Biochemist: The target is a DNA polymerase beta domain protein region from Burkholderiales: MGMLDTEVSTAIQAFLVKARRVMPIERAFVYGSRARGDARPDSDVDVAVILPGTRGDLIETQRTLSNTAFDVLLETGQLVSPTPIWEEDWEHPEHYTNPRFIKNVRRDGIPV

The starting design is a 64-residue minibinder: MDRELRAYRRNIRKFFRTLRDSGFSPDERRRAIEEFDRWLSEQAPSPARDEAKAFFERLAREFR

Where does it sit?

Structural biologist: All structures and binding effects here are computed, not measured. Binder helix 1 lies against the target's hydrophobic Phe70, Leu73, Leu74 and Leu79, and forms salt bridges with its Asp44 and Asp46. Helix 2 meets target Ile59, Arg63 and Asn67.

Biochemist: Each trial alters the baseline, the best design so far. What does Ala7Glu + Arg10Lys do?

Structural biologist: It gives a much poorer predicted binder. In helix 1, Ala7 nestles against target Phe70, Leu73 and Leu74, while Arg10 pairs with target Asp44. The variant cannot be placed reliably, but a charge in that greasy patch is a plausible cost.

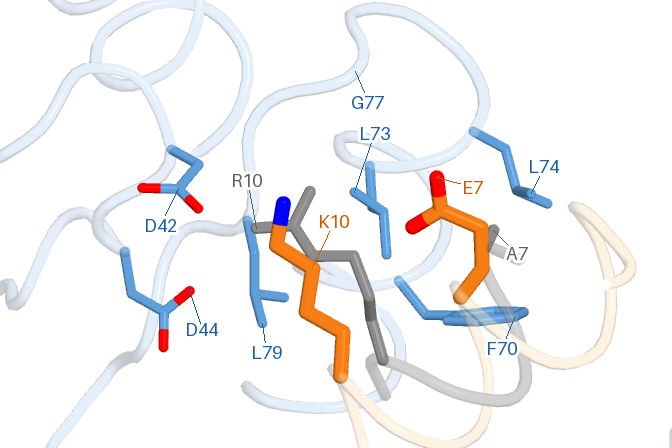
Ala7Glu + Arg10Lys near target Asp44, Phe70 and Leu73, with old side chains gray, new ones orange and target residues blue. In every panel, a dashed line is a polar contact in that particular model; only those that persist from model to model count as bonds in the text.

Biochemist: And Glu4Asn + Tyr8Phe + Glu35Gln?

Structural biologist: That is predicted to be deleterious. Glu35, in helix 2, forms a salt bridge with target Arg63 that glutamine cannot make. With three swaps and no dependable pose, the cause stays open.

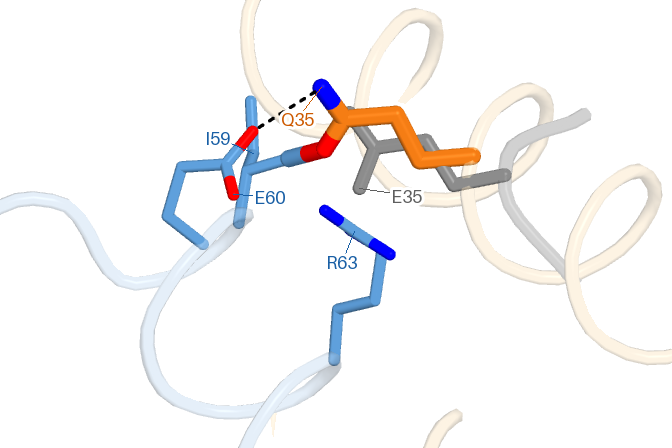
Glu35Gln beside target Ile59, Glu60 and Arg63.

Biochemist: What about Phe24Tyr + Ala32Ser + Glu35Pro?

Structural biologist: It is a poorer predicted binder, again with an uncertain pose. Originally, loop residue Phe24 touches target Leu58, and helix 2's Ala32 touches target Ile59. Hydroxyls may suit those nonpolar partners badly, and proline may disturb the helix.

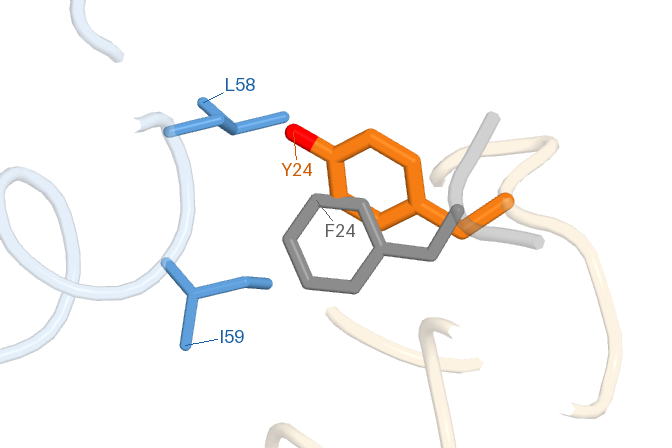
Phe24Tyr laid onto the earlier pose, near target Leu58 and Ile59.

Biochemist: How does Arg10Lys + Ala32Pro + Glu35Asp fare?

Structural biologist: The prediction is neutral, so the start remains the baseline. The pose shifts, but Lys10 and Asp35 retain the salt bridges to target Asp44 and Arg63, and Pro32 still meets target Ile59. Tolerance of lysine here hints that Ala7Glu is the larger problem in the first trial.

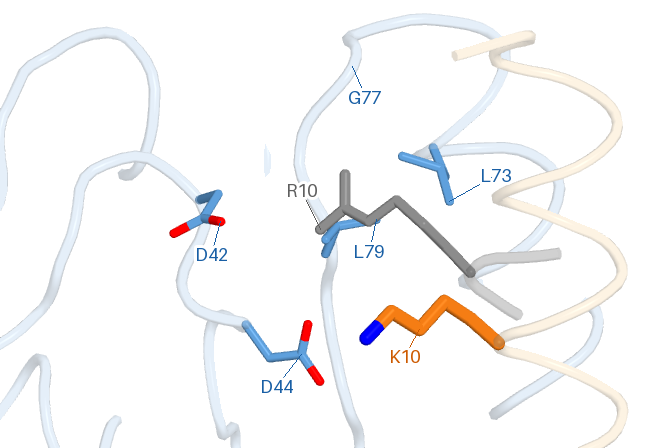
Arg10Lys beside target Asp44, Gly77 and Leu79.

Biochemist: What does Asn11Phe do?

Structural biologist: It makes a much better predicted binder and becomes the baseline. In helix 1, Asn11 touches only target Phe70, whereas phenylalanine reaches target Ser66, Ala69, Phe70 and Leu79. The ring probably fills a largely nonpolar hollow that a small polar amide leaves open.

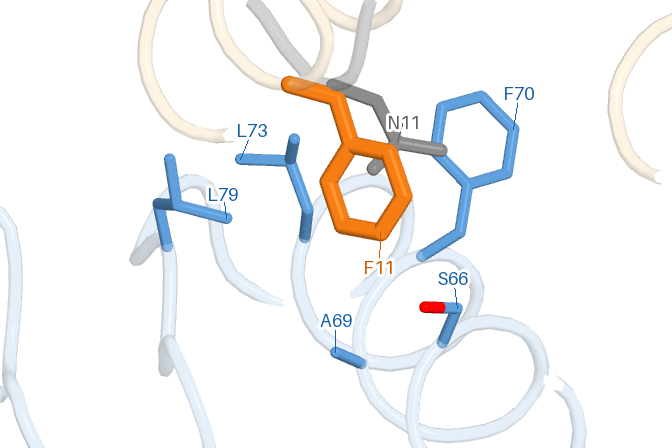
Asn11Phe among target Ser66, Ala69, Phe70 and Leu79.

Biochemist: And Thr18Asp?

Structural biologist: It is predicted to be neutral and is not kept. Either side chain at this helix 1 position only grazes target Ser81.

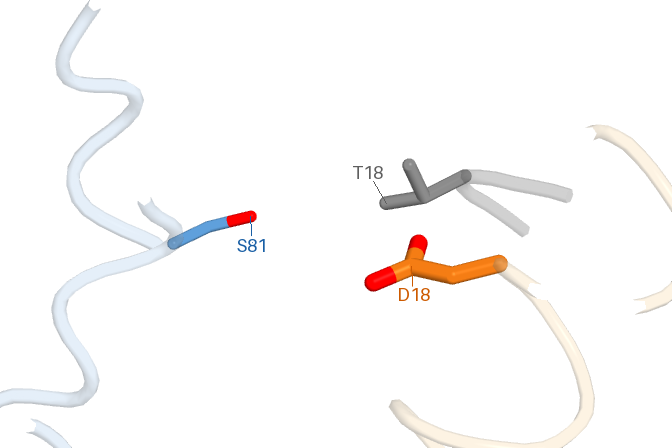
Thr18Asp near target Ser81.

Biochemist: What comes of Tyr8Phe + Lys14His?

Structural biologist: A far poorer predicted binder. Both sit in helix 1. Phe8 still leans on target Phe70, and His14 hydrogen-bonds to target Asp44 and Ser81, but lysine's salt bridges to Asp44 and Asp46 disappear. Histidine is mostly uncharged, so lost charge is the likely cause, though neither swap is isolated.

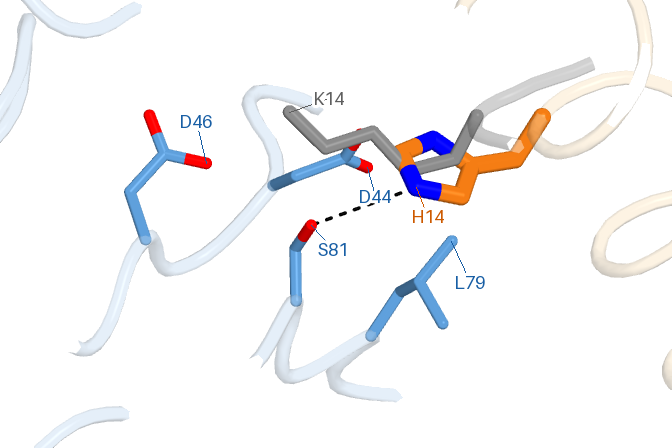
Lys14His beside target Asp44, Asp46 and Ser81.

Biochemist: How about Glu4Leu + Arg64Gln?

Structural biologist: The pair is predicted to be beneficial, and both enter the baseline. Early in helix 1, Glu4 has no steady partner, while leucine reaches target Phe70 and Leu74. The binder's terminal residue 64 makes no lasting contact either way, so added hydrophobic packing is the likelier explanation.

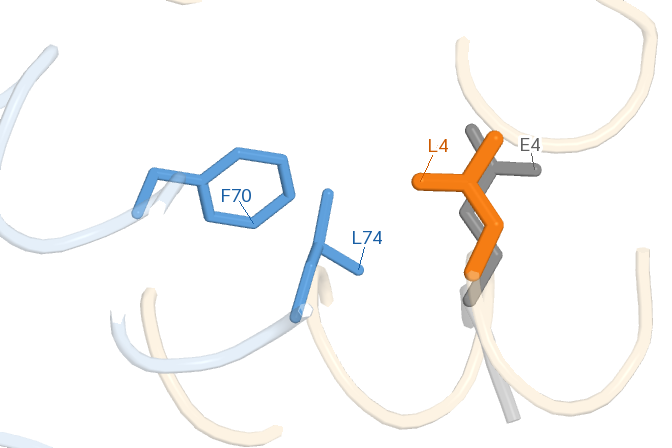
Glu4Leu near target Phe70 and Leu74.

Biochemist: And Ala7Val + Ala32Leu + Glu35Met?

Structural biologist: This is a better predicted binder, and all three carry forward. Val7 rests on target Phe70 and Leu73. Leu32 reaches target Ile59 and Gln62, where the baseline's alanine has no steady contact. Met35 gives up the salt bridge but lies along target Ile59, Gln62 and Arg63. Broader nonpolar coverage may explain the gain, even though binder Leu4 loses its contacts.

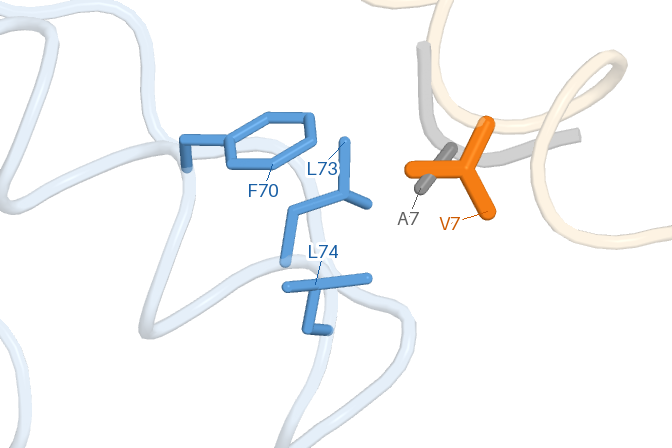
Ala7Val beside target Phe70, Leu73 and Leu74.

Biochemist: What does Arg17Glu + Arg31Gln + Lys53Met do?

Structural biologist: It is predicted to be neutral, so the baseline stands. Helix 1's Arg17 only brushes target Asp44, and glutamate puts a like charge nearby without evident cost. Helix 2's residue 31 still touches target Ile59, and helix 3's residue 53 has no steady partner.

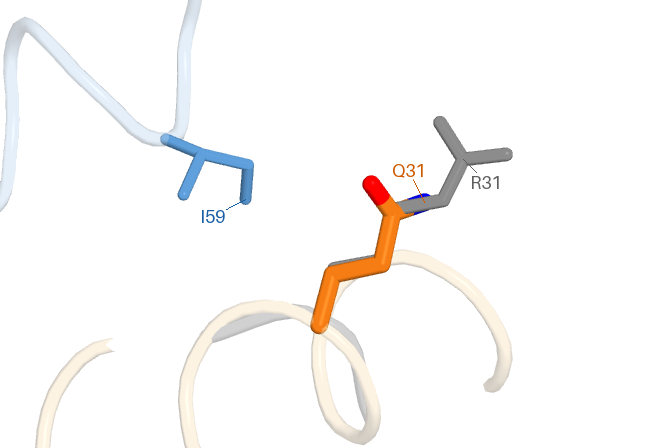
Arg31Gln beside target Ile59.

Biochemist: And Arg31Gln + Trp39Phe?

Structural biologist: That combination is a poorer predicted binder. Trp39, in helix 2, lies against target Asn67 and Phe70 and hydrogen-bonds to Asn67. Phenylalanine preserves the packing but lacks the ring NH for that bond.

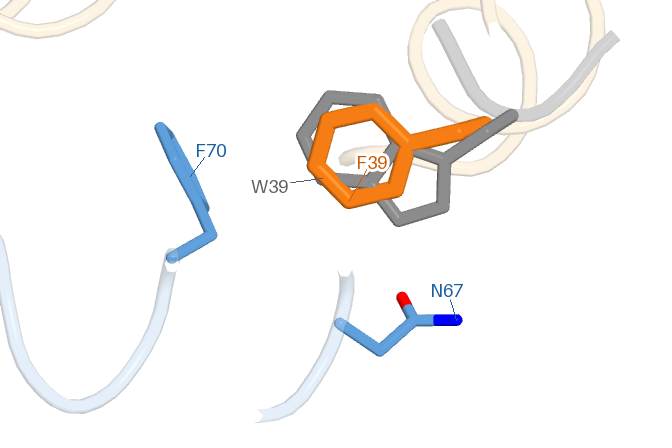
Trp39Phe near target Asn67 and Phe70.

Biochemist: What about Arg31Gln alone?

Structural biologist: The predicted effect is neutral, and it is not retained. Both side chains rest on target Ile59, apparently needing no charge. That points to Trp39Phe as the liability in the previous trial.

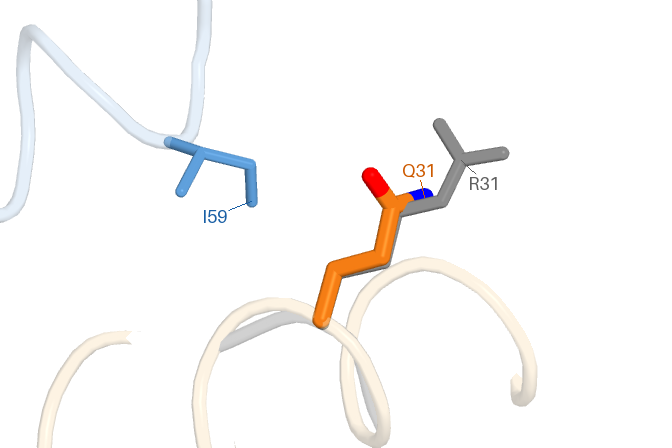
Arg31Gln with target Ile59.

Biochemist: How does Gly23Glu + Arg31Ile + Trp39Val fare?

Structural biologist: It is predicted to be deleterious. Glu23 in the loop touches target Asn98, and Ile31 stays on target Ile59. Val39 meets target Arg63, Ser66 and Asn67, but loses the hydrogen bond and the Phe70 contact. This fits a preference for tryptophan, although the other swaps may contribute.

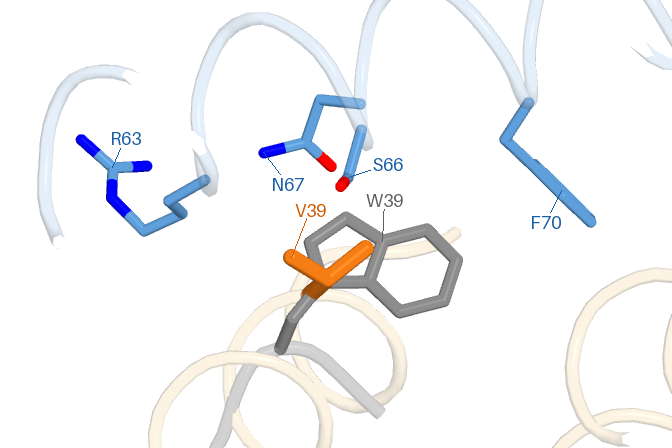
Trp39Val among target Arg63, Ser66, Asn67 and Phe70.

Biochemist: And Phe11Leu + Lys14Ile?

Structural biologist: Together they give a much poorer predicted binder. Leu11 keeps only target Phe70 from the ring's broad footprint. Ile14 packs where lysine does but cannot form its salt bridge to target Asp46. Either loss could matter.

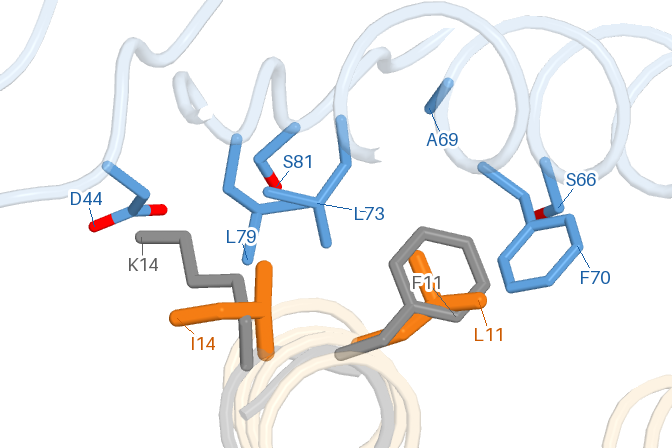
Phe11Leu + Lys14Ile near target Asp44, Phe70, Leu79 and Ser81.

Biochemist: What happens with Gly23Leu + Ser25Asn?

Structural biologist: These loop swaps are predicted to be deleterious. Gly23 and Ser25 skim the target around Thr97. The variant docks differently, with Leu23 against target Gln62 and Arg63 and Asn25 lacking a steady partner. Perhaps the original arrangement depends on glycine's small size or flexibility.

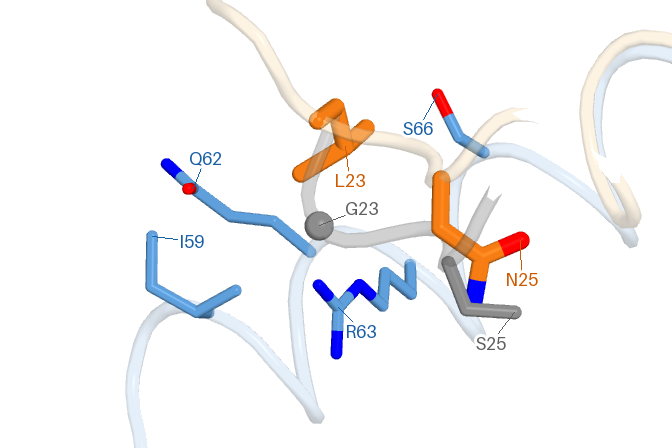
Gly23Leu + Ser25Asn near target Gln62 and Arg63, with the old binder laid onto the new pose.

Biochemist: What does Phe11Tyr do?

Structural biologist: It is predicted to be strongly deleterious. Tyrosine gains hydrogen bonds to target Ser66 but loses contact with target Ala69 and Leu73. Accommodating the hydroxyl probably displaces the ring from its nonpolar seat, at a cost the new bonds do not repay.

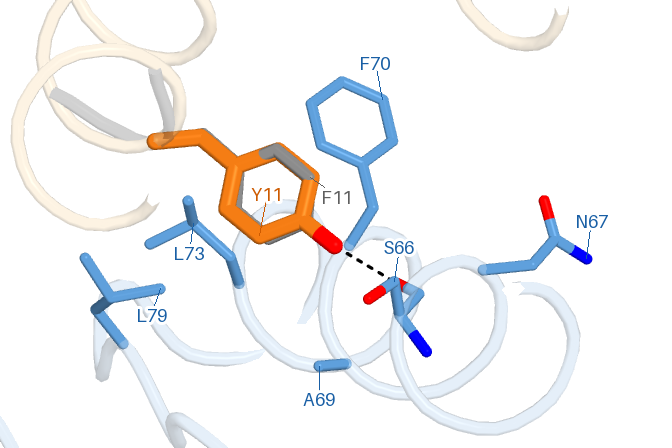
Phe11Tyr among target Ser66, Ala69, Phe70 and Leu73.

Biochemist: And Arg17His?

Structural biologist: That swap is predicted to be neutral, leaving the baseline unchanged. Arginine's marginal contact with target Asp44 disappears, so there seems little to lose.

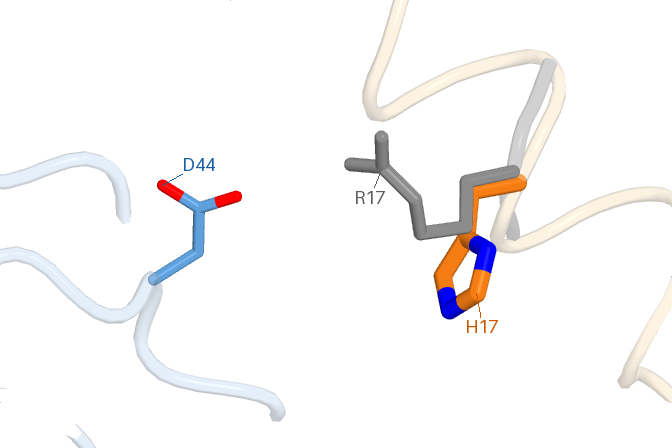
Arg17His near target Asp44.

Biochemist: Which design comes out best overall?

Structural biologist: The one carrying Glu4Leu + Ala7Val + Asn11Phe + Ala32Leu + Glu35Met + Arg64Gln: MDRLLRVYRRFIRKFFRTLRDSGFSPDERRRLIEMFDRWLSEQAPSPARDEAKAFFERLAREFQ

It is a far better predicted binder than the start, with a confidently modelled interface.

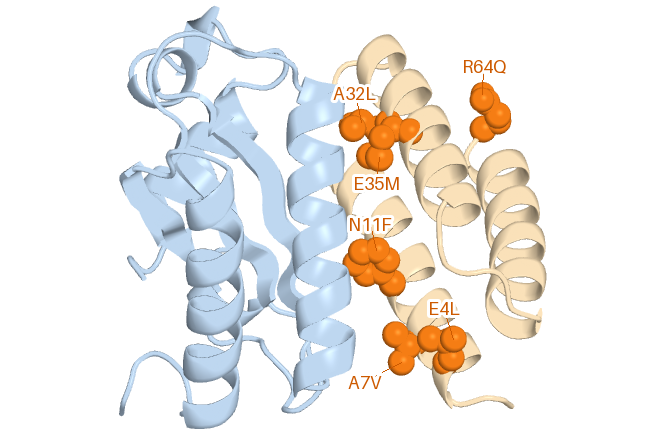
The final complex, with the target pale blue, the binder pale orange and side chains that differ from the start as orange spheres.

Biochemist: So what does this target want from a binder?

Structural biologist: The predictions favor a hydrophobic center with phenylalanine at binder position 11, flanked by Val7 and Tyr8 around target Phe70. Beside it, they favor positive side chains at binder positions 10 and 14, facing target Asp44 and Asp46. On helix 2, they favor nonpolar Leu32 and Met35 over target Ile59 and Gln62, and Trp39 for both packing and a hydrogen bond to target Asn67. Binder positions 17, 18 and 31 look tolerant.

They disfavor tyrosine at binder position 11. Judging from combined swaps, they also disfavor charge at 7, a smaller residue at 11 or 39, an uncharged one at 14, and bulk at loop position 23.